Binder variants against a Nocardia carrier domain-containing protein

The target was a carrier domain-containing protein from Nocardia.

Target sequence: MYTDPRRNAVGSMLSSEELSDIVRSAVALALAVEPDEVTSDKLLIPELGAESIDFLDITFRLEQFLPISVPRDDLNEQAEDVFGAGAAVDTLRRLTPLGAYLVRERLLGVDLSKVEPGMRVEDVAALWTVRTWSGLCQRLLDTIPEKCQVCGGGRTFVRNADGEFHAECDSCATELTAVPGDELNQQWFEEIRELDEVARLVEQSRAQAAEAEAATAQASAPAPASAVAE

Starting minibinder: MTEEERRKTALLLELIDEIKAEYERNKDTMNREELYDFLVDAYDRMRRLMKILGFSNDAVMKQLMEFLVEAKDEGLAIIKARNEAEGRN

Here is the predicted structure of the unmutated complex.
């Protein structure tokens, strides 16, 4: 444990209260609402009035105080780099069976009864709660190595004078870094694609994507009668 | 950092400069919806460029996000002042 008066060692983990305070503060500042309105079960969009830019604002504020990198890419869009175009969201902007699975398995603190194939992708953001943000931050913090790669020392969190948390080795002070959120999601996709259940969901999702693509093409096709009626 | 990575970083920073210039040209005339659309589009443009280059740079992304948050706050203040001067609420 460091005794540097400019930094305060916190321990090998942040407490849930510390994390909750940081998340609630970031949300309150981004949305210009009173901190006491920001409770764990509050829905950001329908109850606190959040819009898309506010999610970026919250991300920026969280990264100022926590040693994490929040995912930059949408989960379902990123999944298409691994599973193919239309695998998670079809051309009608609806979740496929795979897309719904990804949201259900990855998104924390939401009402999962609303997450099903056919759900509009825009409605997924409306399920985010304050608890969803806390869960995301904790998932990223959990990727910080417990053992220093340089000397084998332990992880300690330290808080600087500005209230910003960093993770470092308790013996050599080497900075310990979290897996960036986009990379963590990519690793997760590579893991789950080995599962038989996911392979079946990919096949089902391809069928939905093909149906949606056919419907989209039919809606934009020239009328056959005008092609014949020269 | 390699020479190719330095060149790609310069391209990313050029996009930030373009985004800042577009904001400065338009900040006095955008309504709230236009401001928010601009800010989200700016973020998406950077994401797309990083994907096209096969290169990401977290420091550049953080620099962009800092600007977008500052532009959000400034843009909203400009809109509020304009609406108050015109008698709208």
């Amino acid at each position: 444990m460091y005794t540097d008066p400019r930094r305060n060692a916190v321990g090998s983990m942040l407490s849930s209260e510390e994390l909750s305070d940081i998340v609630r503060s970031a949300v309150a500042l981004a949305l210009a609402v009173e901190p006491d309105e920001v409770t764990s079960d509050k829905l950001l969009i329908p109850e606190l009035g959040a819009e898309s830019i506010d999610f970026l604002d919250i991300t920026f504020r969280l990264e100022q105080f926590l040693p994490i990198s929040v995912p930059r890419d949408d989960l379902n869009e990123q999944a298409e780099d691994v599973f193919g175009a239309g695998a998670a969201v079809d051309t009608l902007r609806r979740l496929t069976p795979l897309g719904a699975y990804l949201v259900r398995e990855r998104l924390l603190g939401v009402d999962l009864s609303k997450v099903e194939p056919g759900m509009r992708v825009e409605d997924v953001a409306a399920l985010w709660t304050v608890r969803t943000w806390s869960g995301l931050c904790q998932r990223l913090l959990d990727t910080i190595p417990e053992k220093c790669q340089v000397c084998g020392g332990g992880r300690t969190f330290v808080r600087n004078a500005d209230g910003e948390f960093h993770a470092e080795c308790d013996s050599c002070a080497t900075e310990l870094t979290a897996v960036p959120g986009d990379e963590l999601n990519q690793q997760w996709f590579e893991e789950i694609r080995e599962l038989d259940e996911v392979a079946r969901l990919v096949e089902q999702s391809r069928a939905q994507a093909a149906e949606a693509e056919a419907a989209t093409a039919q809606a934009s096709a020239p009328a056959p009668a005008s092609a014949v009626a020269e | 950092m390699t020479e190719e990575e330095r060149r790609k970083t310069a391209l990313l920073l050029e996009l930030i400069d373009e985004i800042k210039a577009e904001y400065e040209r338009n900040k006095d005339t955008m309504n709230r919806e236009e401001l928010y659309d601009f800010l989200v589009d700016a973020y998406d443009r950077m994401r797309r460029l990083m994907k096209i280059l096969g290169f990401s740079n977290d420091a550049v992304m953080k620099q962009l996000m800092e600007f977008l948050v500052e532009a959000k706050d400034e843009g909203l203040a400009i809109i509020k002042a304009r609406n108050e001067a015109e008698g709208r609420n």

Every structure and binding outcome here was computed, and none was measured by experiment.

Step 1. Once the change of lysine 72 to histidine was in the binder, predicted affinity was far lower. Lys72 had formed salt bridges with target Asp54 and Asp57, hydrogen-bonded to the Ala30 backbone and rested against Ile53. The variant could not be placed reliably, perhaps because a short, mostly neutral histidine cannot pair with both acids. The start remained the running best.

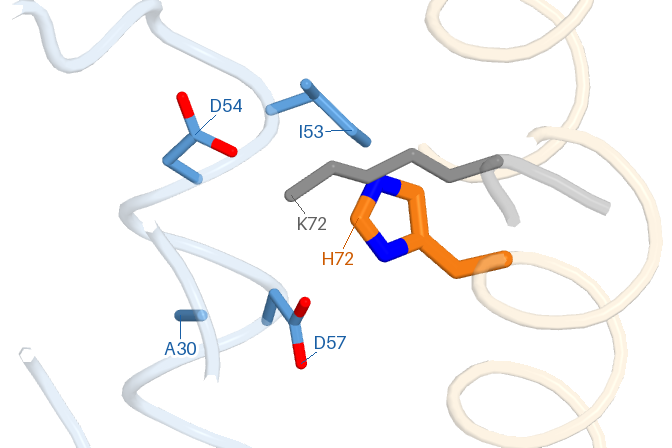
Lysine 72 to histidine near target Ala30, Ile53, Asp54 and Asp57, with the old side chain gray, the new one orange and target residues blue. Dashes in these pictures mark polar contacts in a single prediction; the discussion ignores those that don't recur across predictions.

Step 2. With aspartate 73 to glutamate, the binder ranked above the running best in predicted binding. Asp73 had sat near the like charge of target Asp57, whereas Glu73 formed a salt bridge with target Arg61. The extra methylene probably let the acid reach a better partner. The change was kept.

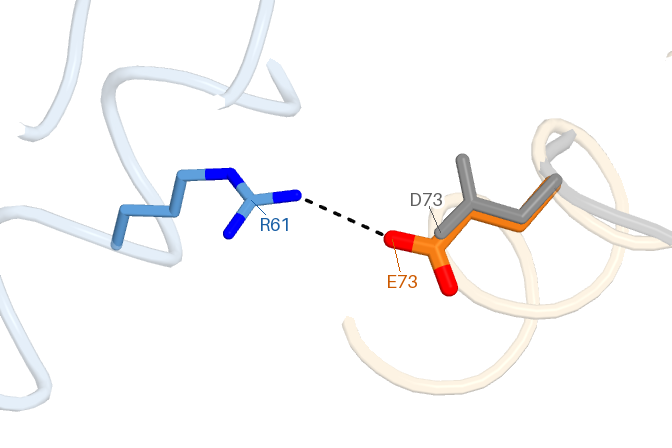
Aspartate 73 to glutamate, with target Arg61.

Step 3. The prediction for lysine 62 to glutamine was a large setback. Lys62 had only grazed target Phe60, Glu63 and Arg72, yet the variant had no dependable bound structure. Such light contacts did not explain the loss, and lysine stayed.

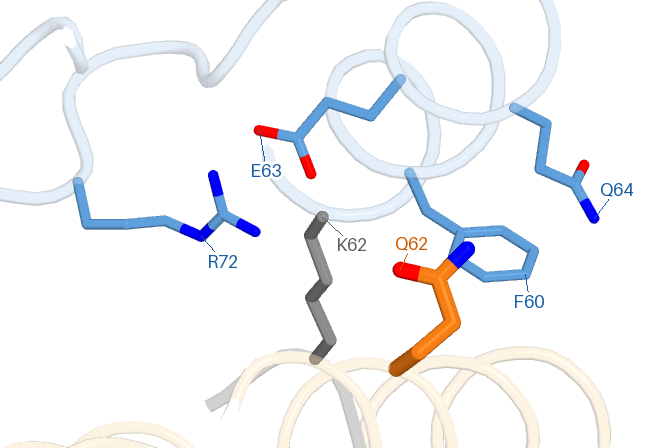
Lysine 62 to glutamine, with target Phe60, Glu63, Gln64 and Arg72.

Step 4. Changing glutamate 66 to lysine rendered the modelled binder more potent than the running best. Both residues lay against target Phe60, so the contacts gave no clear reason, though a positive charge may better suit a site rich in acids. Lys66 was carried forward.

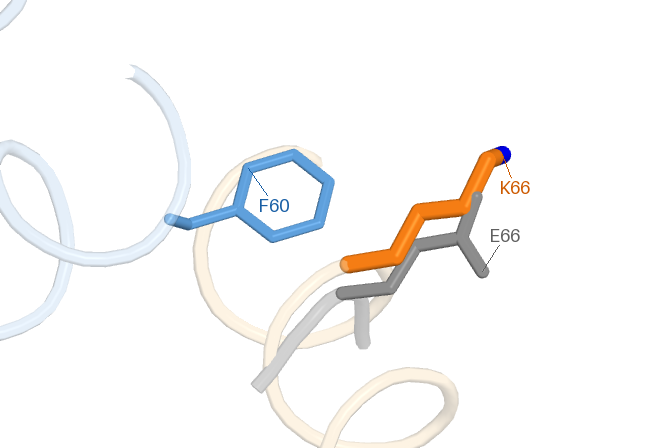
Glutamate 66 to lysine, with target Phe60.

Step 5. The leucine 39 to phenylalanine variant was predicted to be far less able to bind. Leu39 had touched target Ile53, and the ring reached Leu56 as well. Elsewhere, binder Tyr43 lost its hydrogen bond to the target Arg72 backbone, and binder Arg47 and Asp58 lost salt bridges to target Glu77 and Arg72, respectively. The added bulk may have shifted the binder. Leucine was retained.

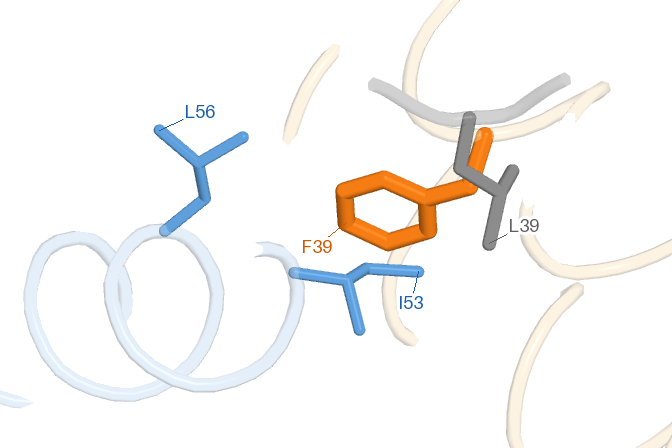
Leucine 39 to phenylalanine, with target Ile53 and Leu56.

Step 6. The binder was altered by methionine 65 to leucine and leucine 68 to isoleucine, and its computed grip tightened. Leu65 kept target Leu56 and Phe60 but gave up Thr59 and Arg72, while Ile68 added target Ile53 to the existing Leu56 contact. Binder Asp58 gained a hydrogen bond to target Ser69, and binder Lys62 a salt bridge to target Glu63. The pair may have fitted the hydrophobic patch better, though neither could be credited alone. Both entered the running best.

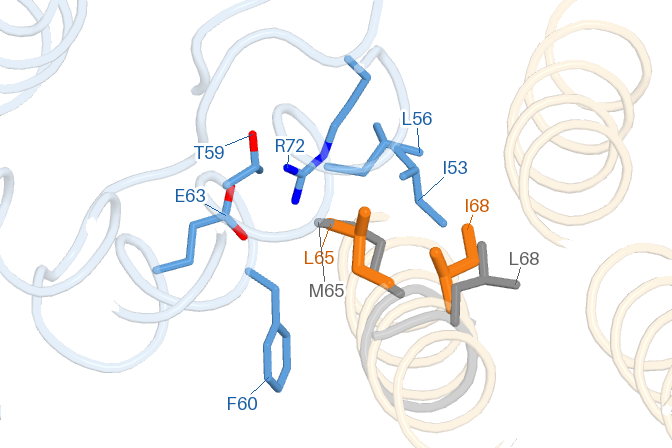
Methionine 65 to leucine and leucine 68 to isoleucine, with target Ile53, Leu56, Thr59, Phe60, Glu63 and Arg72.

Step 7. Once lysine 51 to tyrosine and valine 69 to leucine were in the sequence, expected affinity was much lower. Lys51 had paired with target Asp81, but the uncharged tyrosine found no lasting partner. Leu69 kept target Asp57 and Phe60 and added Arg61, while binder Ile68 came off target Leu56. Either change could have been responsible, and both were dropped.

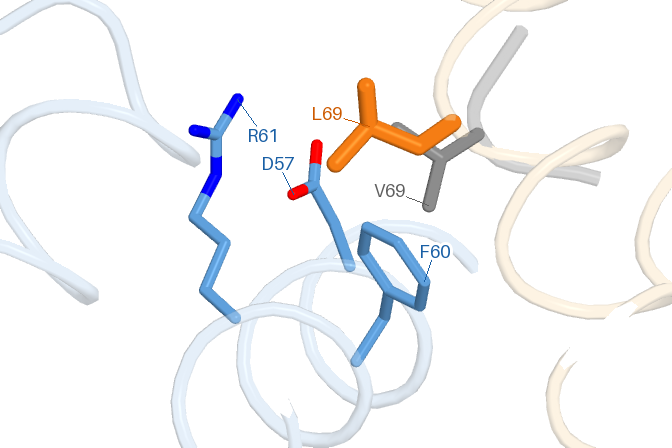
Valine 69 to leucine, with target Asp57, Phe60 and Arg61.

Step 8. With phenylalanine 55 to tyrosine, the binder ranked alongside the running best in predicted binding. Neither ring at this loop position engaged the target consistently, so the hydroxyl presumably had little to offer. Phe55 stayed.

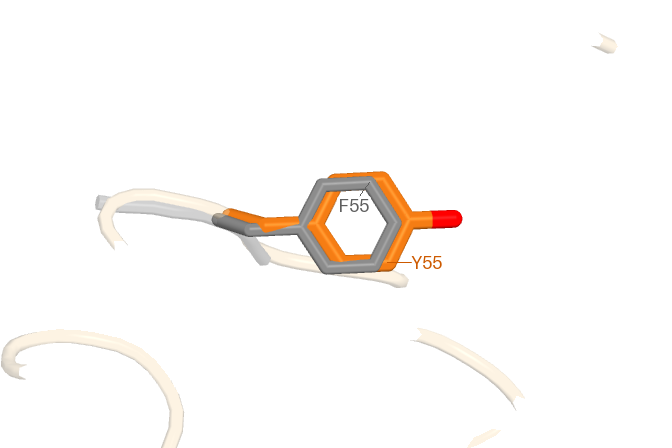
Phenylalanine 55 to tyrosine, with no target residue near enough to draw.

Step 9. The prediction for tyrosine 43 to phenylalanine was a roughly neutral change. The ring still lay on target Leu56, and packing against target Arg72 replaced the hydrogen bond to that residue's backbone. This suggested that the hydroxyl was dispensable. The running best kept Tyr43.

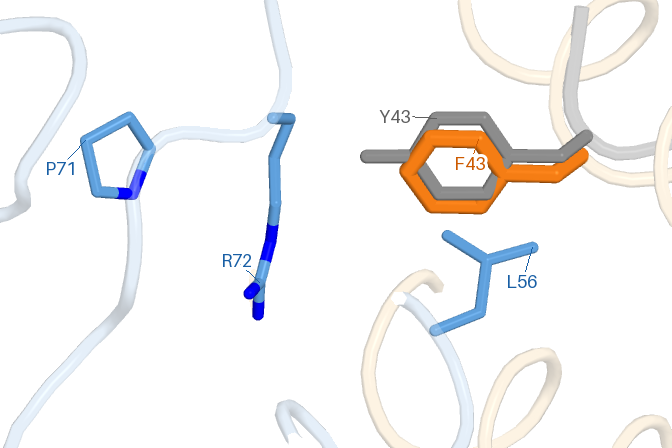
Tyrosine 43 to phenylalanine, with target Leu56, Pro71 and Arg72.

Step 10. Changing leucine 39 to proline left the modelled binder about as potent as the running best. Pro39 still touched target Ile53. Binder Ile68 lost its contact with that residue, while binder Lys72 gained packing against target Asp57. Proline usually strains a helix, but here it seemed easier to accommodate than the larger phenylalanine. It was not adopted.

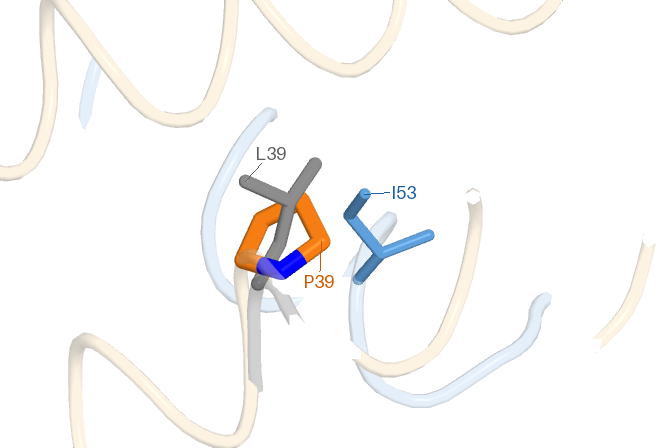
Leucine 39 to proline, with target Ile53.

Step 11. The variant combining valine 69 to tryptophan and lysine 72 to arginine was predicted to be far less able to bind. Val69 had sat against target Asp57 and Phe60, and Lys72 had bridged target Asp54 and Asp57. No trustworthy complex emerged. Two larger side chains a helical turn apart may have crowded the site, but their effects could not be separated. Neither was kept.

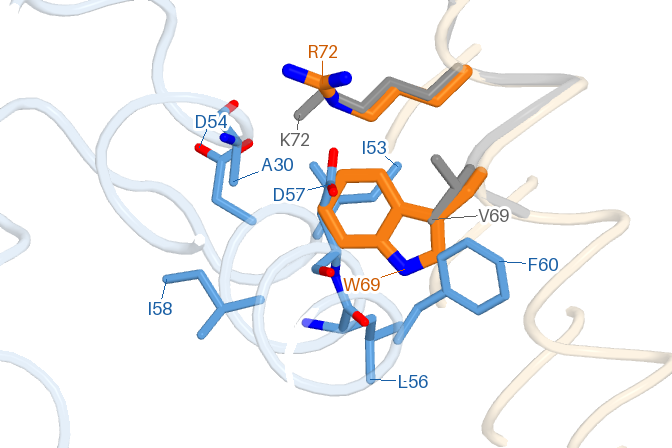
Valine 69 to tryptophan and lysine 72 to arginine, laid onto the earlier design's pose, with target residues including Ile53, Asp54, Asp57 and Phe60.

Step 12. The binder was altered by tyrosine 43 to phenylalanine and valine 69 to histidine, and its computed grip stayed about as it was. Phe43 behaved as in step 9. His69 stayed against target Phe60 and hydrogen-bonded to Asp57, where valine had only packed. Binder Lys62 gained a hydrogen bond to target Ser69, binder Lys72 moved its packing from target Ile53 to Asp57, and binder Glu73 came unfavorably near that same acid. Gains and losses may have cancelled, and the running best stood.

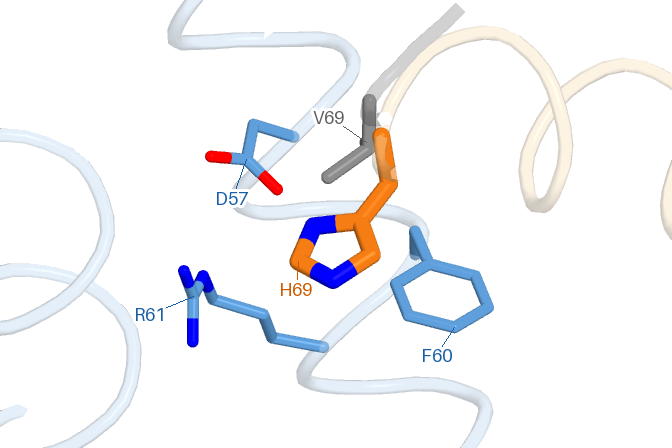
Valine 69 to histidine, with target Asp57, Phe60 and Arg61.

Step 13. Once glutamate 33 to lysine was in the sequence, predicted affinity was essentially unchanged. Neither residue held a stable contact with the target, which probably explained why reversing the charge mattered so little. Glu33 remained.

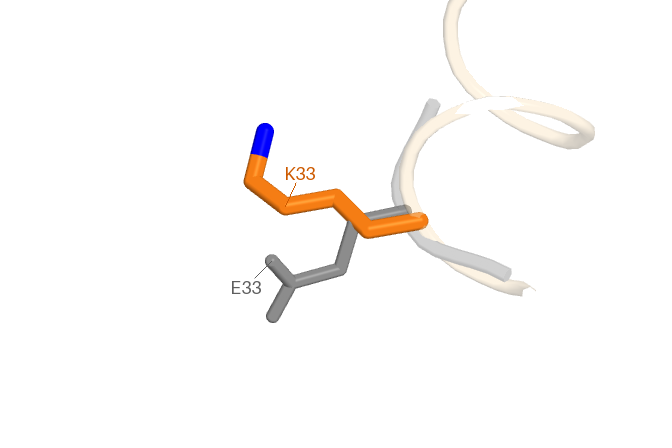
Glutamate 33 to lysine, with no target residue near enough to draw.

Step 14. With tyrosine 43 to leucine and lysine 72 to asparagine, the binder ranked far below the running best in predicted binding. The changes removed the ring lying on target Leu56 and the charge serving target Asp54 and Asp57, and the binder's placement became uncertain. Step 1 made the loss of lysine a plausible cause, although Leu43 was never tested alone. Both were discarded.

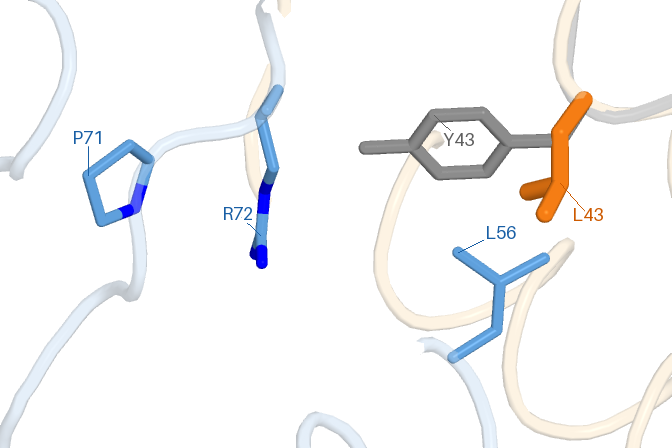
Tyrosine 43 to leucine, laid onto the earlier design's pose, with target Leu56, Pro71 and Arg72.

Step 15. The prediction for tyrosine 36 to arginine was close to neutral. Arginine preserved the packing against target Glu51 and Ile53 and added a salt bridge to Glu51, while binder Ile68 lost target Ile53. Binder Arg32 already paired with that glutamate, so a second partner may have added little. Tyr36 stayed.

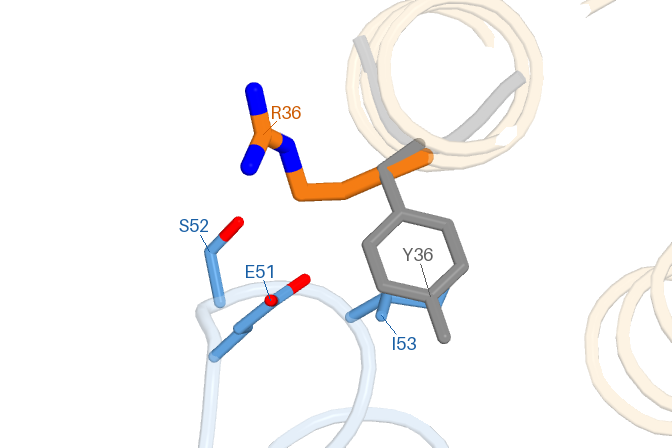
Tyrosine 36 to arginine, with target Glu51, Ser52 and Ile53.

Step 16. Changing tyrosine 36 to tryptophan left the modelled binder about as potent as the running best. The indole covered target Glu51 and Ile53, as tyrosine had, and also hydrogen-bonded to Glu51. The packing shared by all three residues tried here seemed to matter more than added polar bonds. The change was not kept.

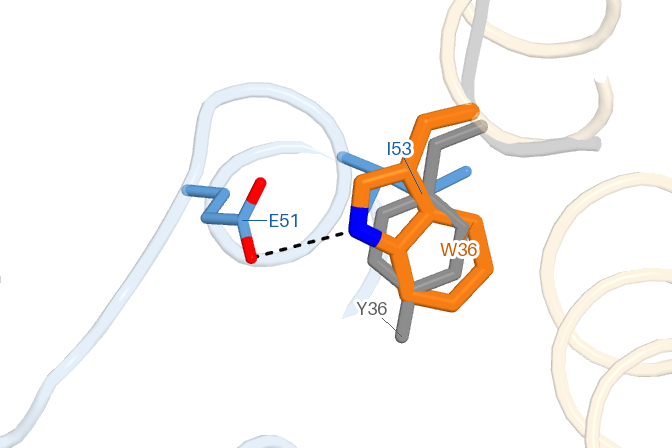
Tyrosine 36 to tryptophan, with target Glu51 and Ile53.

Step 17. The arginine 47 to glutamate variant was predicted to be less able to bind. Arg47 had leaned on target Arg72 and formed salt bridges with target Asp73 and Asp182. Glu47 instead put a negative charge beside that Asp73, probably repelling it. Binder Tyr43 also lost its hydrogen bond to the target backbone, and binder Ile68 its contact with target Leu56. Arginine was retained.

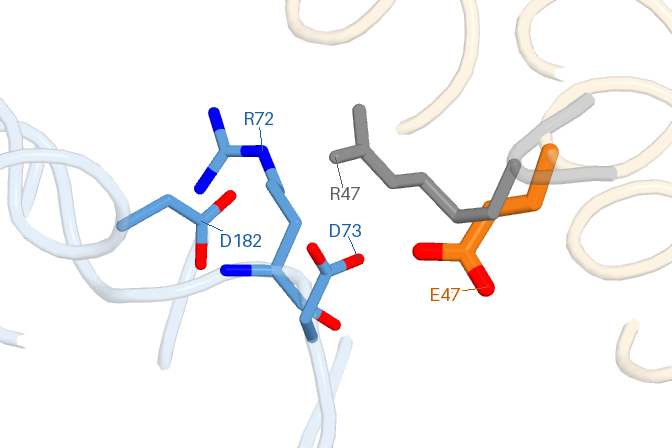
Arginine 47 to glutamate, with target Arg72, Asp73 and Asp182.

Step 18. The binder was altered by aspartate 58 to asparagine and leucine 65 to tyrosine, and its computed grip loosened greatly. Asp58 had made a salt bridge with target Arg72 and a hydrogen bond to target Ser69, whereas neutral Asn58 only hydrogen-bonded to that arginine. Tyr65 extended beyond target Leu56 and Phe60 to Thr59 and Arg72, and binder Ile68 lost target Leu56. Lost charge, added bulk or both may have been responsible. Neither change was kept.

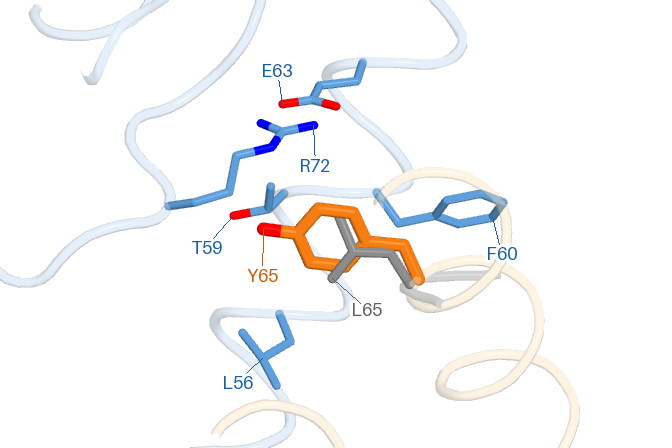
Leucine 65 to tyrosine, with target Leu56, Thr59, Phe60, Glu63 and Arg72.

The overall best was the design from step 6, carrying methionine 65 to leucine, glutamate 66 to lysine, leucine 68 to isoleucine and aspartate 73 to glutamate. It was predicted to bind far better than the start, with a confidently modelled interface.

Final sequence: MTEEERRKTALLLELIDEIKAEYERNKDTMNREELYDFLVDAYDRMRRLMKILGFSNDAVMKQLLKFIVEAKEEGLAIIKARNEAEGRN

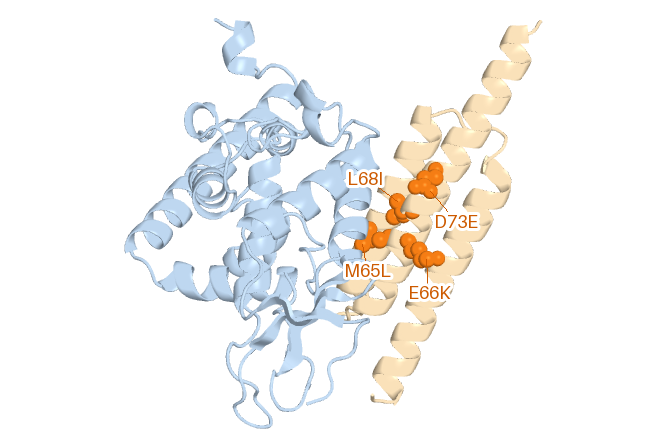
The whole final complex, with the target pale blue, the binder pale orange and side chains that differ from the start as orange spheres.

The predictions favored a binder that covered target Ile53, Leu56 and Phe60 from two helices, using Tyr36, Leu39, Val40 and Tyr43 on one and Leu65, Lys66, Ile68 and Val69 on the other. Modest aliphatic side chains suited the center. Binder position 36 also accepted arginine or tryptophan, and position 43 phenylalanine, without gain.

Around that patch, the predictions favored complementary charges: binder Lys72 for target Asp54 and Asp57, binder Arg47 for target Asp73 and Asp182, binder Glu73 for target Arg61, and binder Lys62 near target Glu63. Binder Arg32, Lys51 and Asp58 paired with target Glu51, Asp81 and Arg72, respectively, though none was tested alone. They disfavored replacing binder Lys72, or placing glutamine at 62, an acid at 47 or phenylalanine at 39. Tyrosine at 65 and leucine or tryptophan at 69 were also suspect, but appeared only in paired changes.